Scientist: What is the target?

Colleague: It is TrmO, a tRNA (N6-threonylcarbamoyladenosine(37)-N6)-methyltransferase from Desulforhopalus sp. IMCC35007, possibly just one domain. The site spans several strands and their neighboring loops.

Scientist: The target sequence is MERPQLDIIGVVHDDIKHRKDAPKNYSESRHTGVLEIYSQYTEGIRDIVAGQTIVVLFWFHKSARDVLTVYPRGDQSKGLRGVFSTRSPARPNPIAISELEVCSVEGNFLKVVGLDVLDGTPIVDIKKKID

The starting antibody Fv is VH: QVQLVQSGAEVKKPGASVKVSCKASGYNISKYPISWVRQAPGQGLEWMGVIFPFDLTKYAQKLQGRVTMTTDTSTSTAYMELRSLRSDDTAVYYCARRPPLELDVWGQGTTVTVSS VL: DIQMTQSPSSLSASVGDRVTITCRASEDIDEDLSWYQQKPGKAPKLLIYAADNLQTGVPSRFSGSGSGTDFTLTISSLQPEDFATYYCQQNFPKSTFGQGTKLEIK

The predicted pose of the binder on its target:
Amino acid sequence: MERPQLDIIGVVHDDIKHRKDAPKNYSESRHTGVLEIYSQYTEGIRDIVAGQTIVVLFWFHKSARDVLTVYPRGDQSKGLRGVFSTRSPARPNPIAISELEVCSVEGNFLKVVGLDVLDGTPIVDIKKKID
Amino acid sequence: QVQLVQSGAEVKKPGASVKVSCKASGYNISKYPISWVRQAPGQGLEWMGVIFPFDLTKYAQKLQGRVTMTTDTSTSTAYMELRSLRSDDTAVYYCARRPPLELDVWGQGTTVTVSS
Amino acid sequence: DIQMTQSPSSLSASVGDRVTITCRASEDIDEDLSWYQQKPGKAPKLLIYAADNLQTGVPSRFSGSGSGTDFTLTISSLQPEDFATYYCQQNFPKSTFGQGTKLEIK
Repeated sequence: MERPQLDIIGVVHDDIKHRKDAPKNYSESRHTGVLEIYSQYTEGIRDIVAGQTIVVLFWFHKSARDVLTVYPRGDQSKGLRGVFSTRSPARPNPIAISELEVCSVEGNFLKVVGLDVLDGTPIVDIKKKID
Repeated sequence: QVQLVQSGAEVKKPGASVKVSCKASGYNISKYPISWVRQAPGQGLEWMGVIFPFDLTKYAQKLQGRVTMTTDTSTSTAYMELRSLRSDDTAVYYCARRPPLELDVWGQGTTVTVSS
Repeated sequence: DIQMTQSPSSLSASVGDRVTITCRASEDIDEDLSWYQQKPGKAPKLLIYAADNLQTGVPSRFSGSGSGTDFTLTISSLQPEDFATYYCQQNFPKSTFGQGTKLEIK
């Protein structure tokens, strides 16, 4: 079986360069940002409107992919954990997931709340939130 | 038809500021980012920054702190302000509409000359 | 920041020649590359976007190819109106242009 390939469908725009550089009250996860969806995928966002919650999958392309254990949050005092019991980006497929509230939609751009990823993070999928 | 029309040429002294306007017609300015690009005499194109929908901005590192990009949707106009001008800021300044990954429509350019 | 290096810096060619201009990115930019034509005293004009997509209204003698770090703009049969400077641009996450390639018609 050949390995599956992901298409990058868009990119995150926000003012987060490094997590430690975020404003102190940023930790409440109410940070806003903009998702840019590339033109060939415009039909895929046609029904997304303000007020919805969407599930967004990101690709952390710079994360280590040959790691199966990590220290949780880098804290060596907690011992090693298997990556599939963590949200660590260091994993065989560095896919991150977030639930984001859509504030507004303009063209290929979605203004969202709840971002906690760096500026320039690739987007690989968007799904409807299922109750 | 989609069109970007820029303000006229400016002559400035070192230390002053310049604010170039870019009026859009034929589309909704709030749906597309506007990039700003400059070109010094005899030189190549230099990206300055971009303003996205919802007023999110990104600037070239060398200009960070000296440049501000804004839009006024009520007048369909984008603005680029460059402060603390130096002689090496002498250039033609362009605005361009940015669909994802390209600059498809350009303004005619605004010549800014900085001399003492 | 990503650096874009164009080759050659200048080029002389005759009408009817096939012309090739290359652009190399300092890191993998996938297909996020566009090509522009600029004539003296004029604003740049978009030719190719997303590496190989021809912009509407651009003659079919222009084509683009490449992915990753190495990209090529080709003019299959040079015309007199193709005398210009050509720029590549990447747009991820901040943008940079190549230094330009000046094409002179001999």

I number each chain sequentially, using HC for heavy and LC for light. What kind of evidence do we have?

Colleague: Every structure and binding outcome here is a computational prediction, and none comes from an assay. Each design is compared with the parent, the best one so far.

Scientist: What happens with HC R98Y and L101Y, both in CDR-H3?

Colleague: Predicted affinity decreases sharply. In the parent, HC R98 forms a salt bridge with target E36, and HC L101 rests against target Y38. Tyrosine cannot supply that positive charge, but with no reliable pose for this design, the cause remains uncertain.

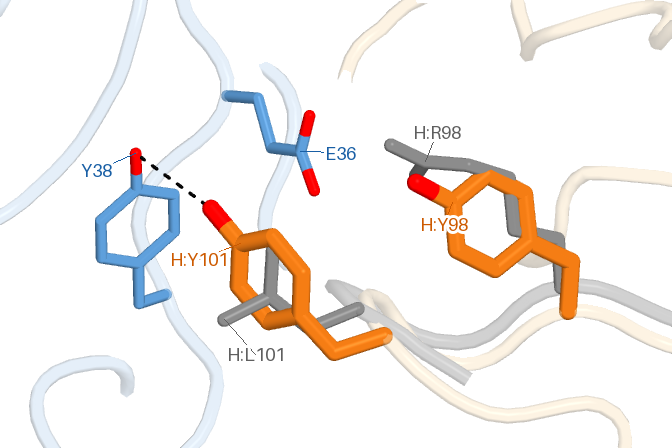
HC L101Y and R98Y near target E36 and Y38, with old side chains gray, new ones orange and target residues blue. Here and below, any dashes link polar atoms that lie close in one sampled model; the description keeps to bonds found in a majority of the models.

Scientist: How about HC S30L and L56Q with LC P93G?

Colleague: That is computed to be strongly unfavorable, and no convincing pose emerges. Leucine lacks the hydroxyl that lets HC S30 hydrogen-bond to target E106. Glutamine puts a polar group where HC L56 meets target H13 and V34. LC P93 only grazes target G120, though glycine could loosen its loop.

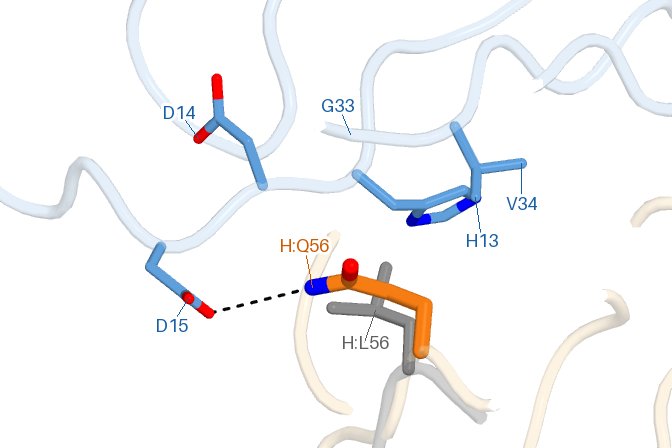
HC L56Q near target H13 and V34.

Scientist: And HC L56V, K58R and R98G?

Colleague: Predicted affinity decreases greatly, leaving the pose uncertain. HC K58, in CDR-H2, lies against target H13, hydrogen-bonds to it and pairs with target D119. Arginine keeps the charge but changes its geometry, valine shortens HC 56, and glycine removes the partner for target E36. Any of these could contribute.

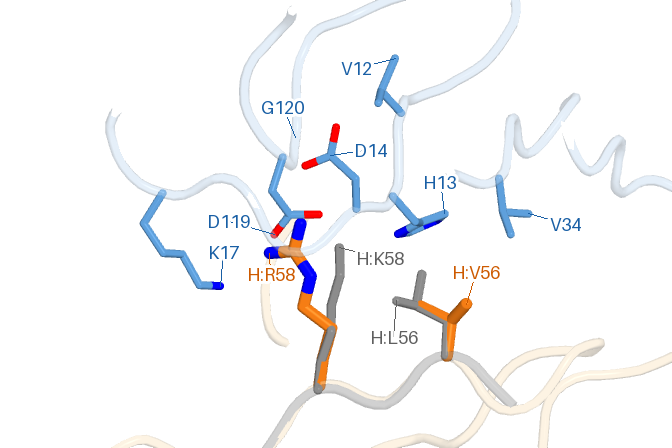
HC K58R and L56V, overlaid on the parent's pose, near target H13, V34 and D119.

Scientist: What about HC S30Y, K31T and K58H?

Colleague: This combination is computed to be very unfavorable, with no dependable placement. In CDR-H1, it alters the residues meeting target E106 and G107. Histidine at HC 58 is shorter than lysine and mostly neutral, so it probably pairs poorly with target D119.

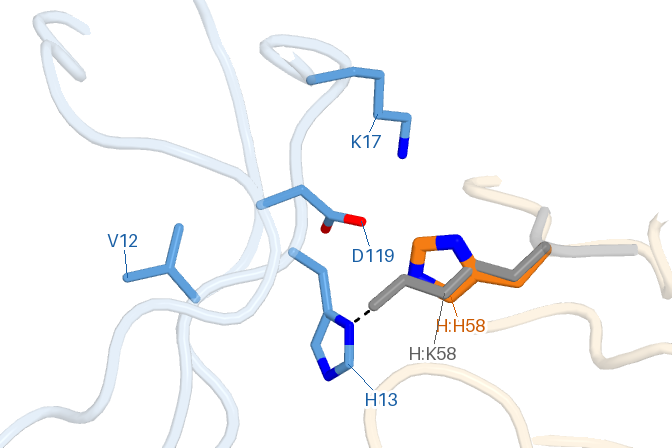
HC K58H near target H13, K17 and D119.

Scientist: Suppose we make HC L101H and LC K94Y.

Colleague: Predicted affinity increases, and this becomes the parent. Histidine keeps leucine's contact with target Y38. In CDR-L3, LC K94 has no lasting partner, whereas tyrosine lies against target K17 and hydrogen-bonds to it. A neutral polar ring plausibly suits that positive neighbor better, although the two replacements are not separated.

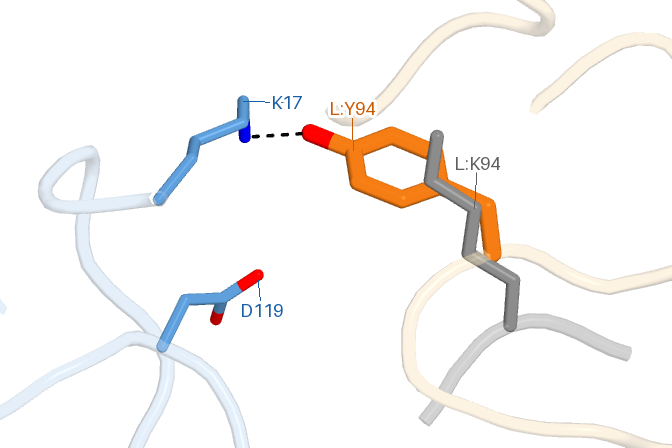
LC K94Y near target K17 and D119.

Scientist: What do HC P100D and LC L33A do?

Colleague: They are computed to be favorable, and both carry forward. HC P100 simply leans on target Y38. Aspartate retains that contact and adds hydrogen bonds to the side chain and backbone of target S39, which may outweigh the like charge of target E36 nearby. LC 33 makes no sustained target contact either way, so its contribution is unknown.

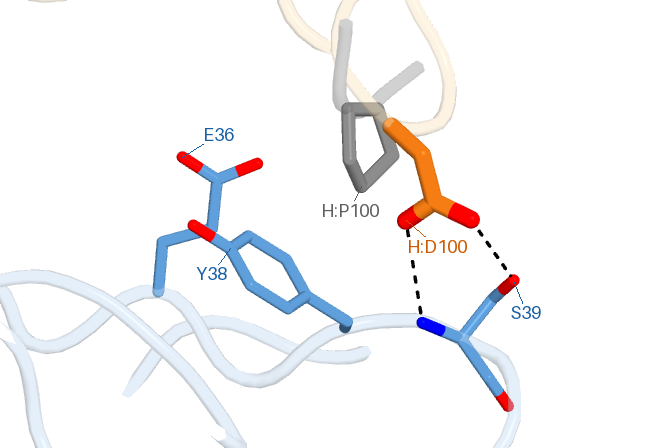
HC P100D near target E36, Y38 and S39.

Scientist: How do HC F54Y and R98G fare?

Colleague: There is a large decrease in predicted affinity, and no trustworthy pose. HC F54, in CDR-H2, nestles among target V34, S104, V105, E106, F109 and K111, where an added hydroxyl might not fit. However, losing the salt bridge from HC R98 to target E36 could be enough alone.

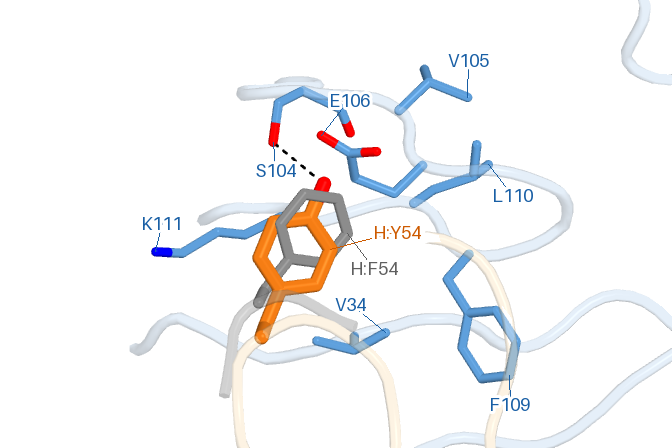
HC F54Y near target V34, E106, F109 and K111.

Scientist: And HC F52Y with LC Y94I?

Colleague: The pair is computed to be unfavorable. Tyrosine at HC 52 meets target H13 and F109 just as phenylalanine does. Isoleucine at LC 94 cannot hydrogen-bond to target K17 and loses steady contact with the target, making it the likelier cause.

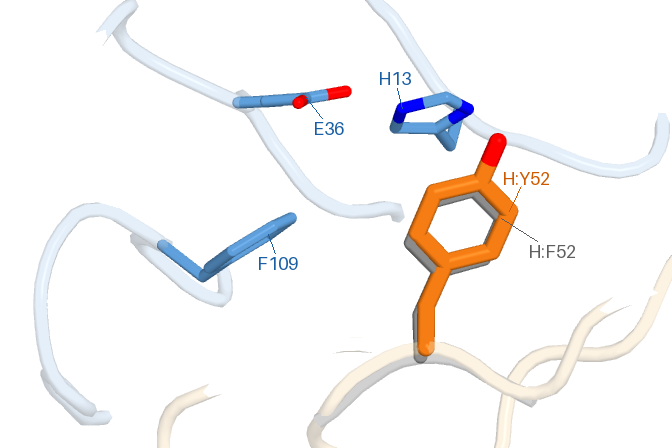
HC F52Y near target H13, E36 and F109.

Scientist: What follows from HC K58S and P99G?

Colleague: Predicted affinity decreases. Serine gives up lysine's contacts with target H13 and D119 and only brushes target K17. Glycine loses proline's faint contact with target E36 and may loosen CDR-H3. Elsewhere, HC F52 leaves target F109 and HC D100 loses its backbone bond to target S39, suggesting a wider shift.

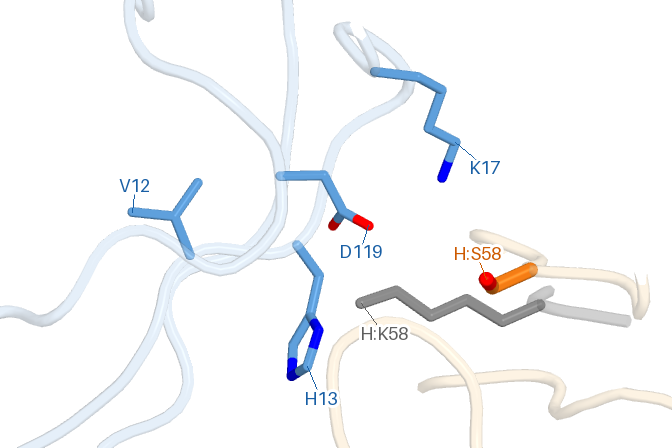
HC K58S near target H13, K17 and D119.

Scientist: What if we combine HC R98Y and D100Y?

Colleague: The result is computed to be highly unfavorable, and the binder has no clear pose. Two bulky rings replace the partners of target E36 and S39. Every replacement of HC R98 so far accompanies a large predicted loss, which suggests its salt bridge matters, though it never changes alone.

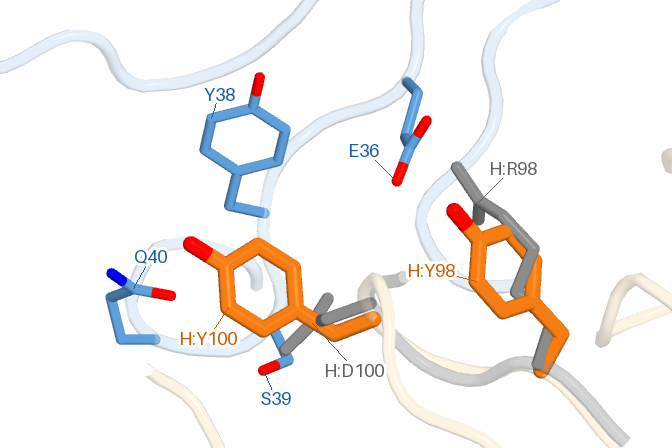
HC D100Y and R98Y near target E36, Y38 and S39.

Scientist: How about HC D100P and H101N?

Colleague: Here predicted affinity decreases. The restored proline sits against target E36 and Y38 but makes neither hydrogen bond to target S39. Asparagine at HC 101 scarcely reaches target Y38, where histidine's ring makes fuller contact. Relieving the like-charge pairing evidently does not compensate.

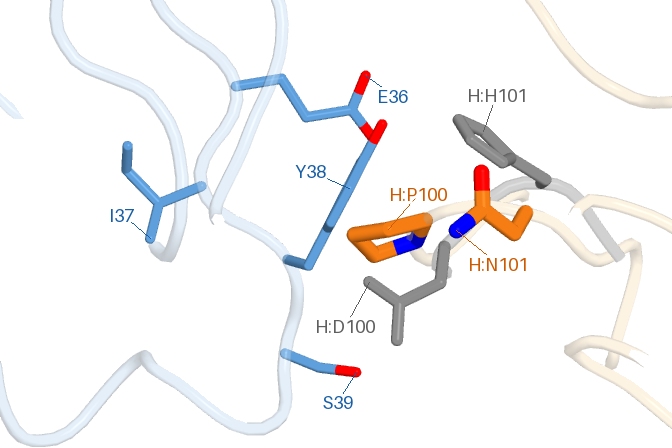
HC D100P and H101N near target E36, Y38 and S39.

Scientist: And HC K31H, D55G and P99L?

Colleague: Together they are computed to be favorable, giving a new parent. HC K31 rests only on target G107, while histidine also meets target E106 and hydrogen-bonds to the G107 backbone. HC 55 has no stable contact before or after, HC 99 trades a glancing contact with target E36 for one with S39, and HC L56 slips off target V34. Histidine offers the clearest explanation, but the others could help by reshaping their loops.

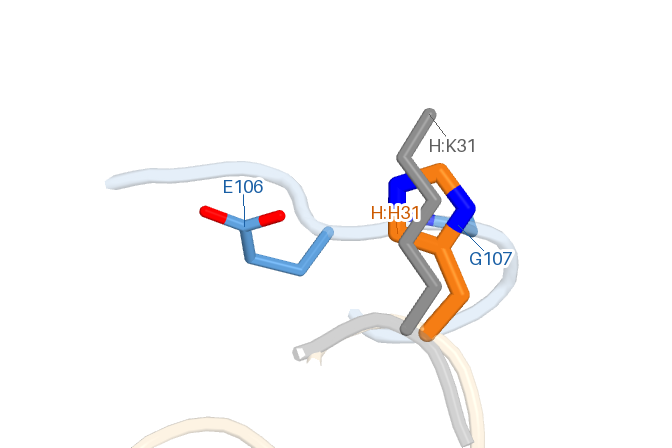
HC K31H near target E106 and G107.

Scientist: What comes of HC K58N and H101I?

Colleague: Predicted affinity decreases. Asparagine at HC 58 loses target H13 and the salt bridge, merely skimming target K17 and D119. In this parent, HC H101 both contacts and hydrogen-bonds to target Y38, and isoleucine does neither. LC Y94 also loses its bond to target K17, although HC L56 regains target V34.

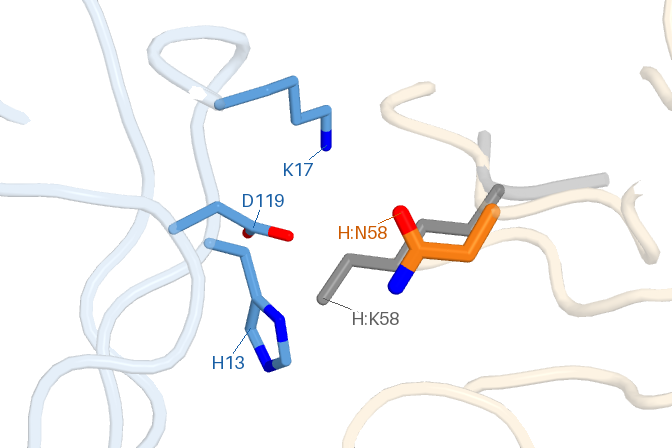
HC K58N near target H13, K17 and D119.

Scientist: What about HC F54L with K58R?

Colleague: That design is computed to be unfavorable. Leucine keeps target V34, E106, F109 and K111 but misses S104, V105 and L110, which the parent's phenylalanine reaches. Arginine preserves the salt bridge to target D119, but trades H13 for a backbone bond to D14 and brings its charge close to K17. Charge alone may therefore be insufficient at HC 58.

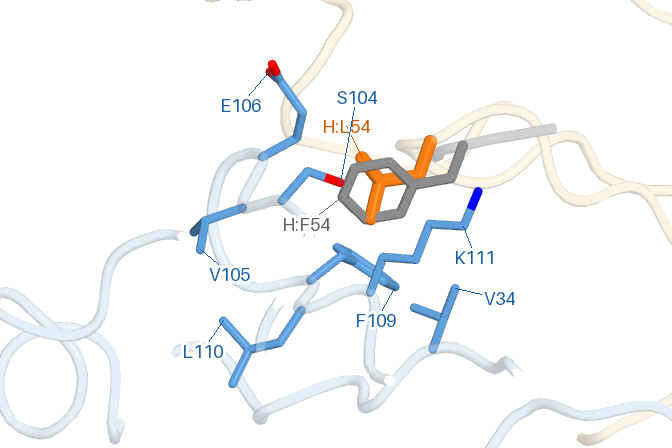
HC F54L near target V34, S104, V105, F109 and L110.

Scientist: And HC S30R, P53N and F54L?

Colleague: Predicted affinity decreases steeply. Arginine replaces the small serine bonded to target E106, asparagine replaces the rigid proline against target F109, and leucine shrinks the broad contact at HC 54. All three affect the same patch, but without a credible pose their effects cannot be traced.

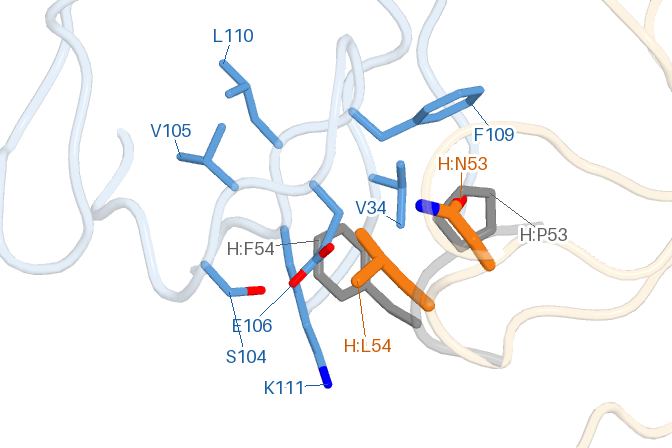
HC F54L and P53N near target V34, E106 and F109.

Scientist: What happens with HC L99Q and D100N?

Colleague: Predicted affinity is essentially unchanged, so the parent stays. HC 99 grazes target S39 either way. Asparagine at HC 100 keeps the contact with target Y38 and both bonds to S39, adds one to Q40 and removes the like charge near E36. This suggests that hydrogen bonding matters more there than charge, though the contacts do not explain the lack of gain.

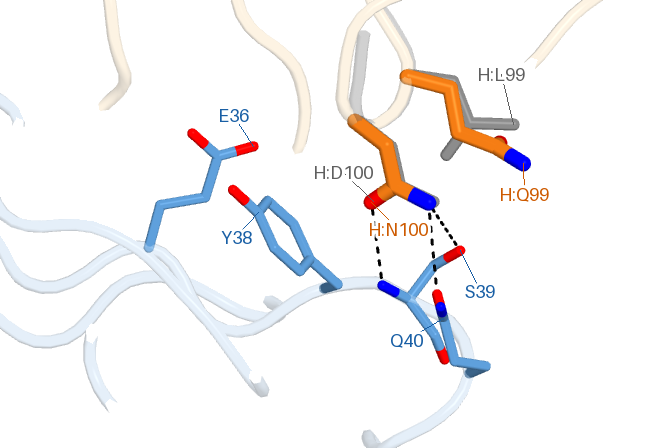
HC D100N and L99Q near target E36, Y38, S39 and Q40.

Scientist: Which design is best overall?

Colleague: The one carrying HC K31H, D55G, P99L, P100D and L101H with LC L33A and K94Y. Its predicted affinity increases greatly over the start, and confidence in the modelled interface is moderate.

Its sequences are VH: QVQLVQSGAEVKKPGASVKVSCKASGYNISHYPISWVRQAPGQGLEWMGVIFPFGLTKYAQKLQGRVTMTTDTSTSTAYMELRSLRSDDTAVYYCARRLDHELDVWGQGTTVTVSS VL: DIQMTQSPSSLSASVGDRVTITCRASEDIDEDASWYQQKPGKAPKLLIYAADNLQTGVPSRFSGSGSGTDFTLTISSLQPEDFATYYCQQNFPYSTFGQGTKLEIK

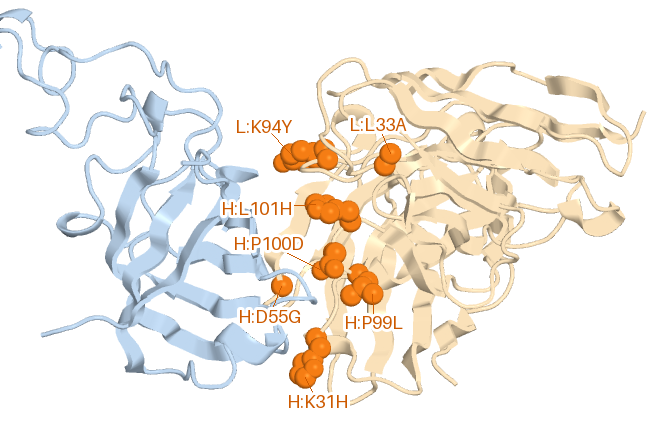
The final complex, with the target pale blue, the binder pale orange and side chains that differ from the start as orange spheres.

Scientist: So what does this target want from a binder?

Colleague: The predictions favor a nonpolar cluster of HC P33, F52, P53 and F54 around target F109, with the F54 ring reaching widely across the strands. They also favor two positive anchors: HC R98 for target E36, and HC K58 for target D119 and H13.

Around these, they favor hydrogen-bonding side chains: serine at HC 30 for target E106, histidine at HC 31 for G107, aspartate or asparagine at HC 100 for S39, histidine at HC 101 for Y38, and tyrosine at LC 94 for K17. Since the replacements come in groups, each preference is an inference. The predictions argue against replacing either anchor, altering HC F54, or putting nonpolar side chains where those hydrogen bonds form.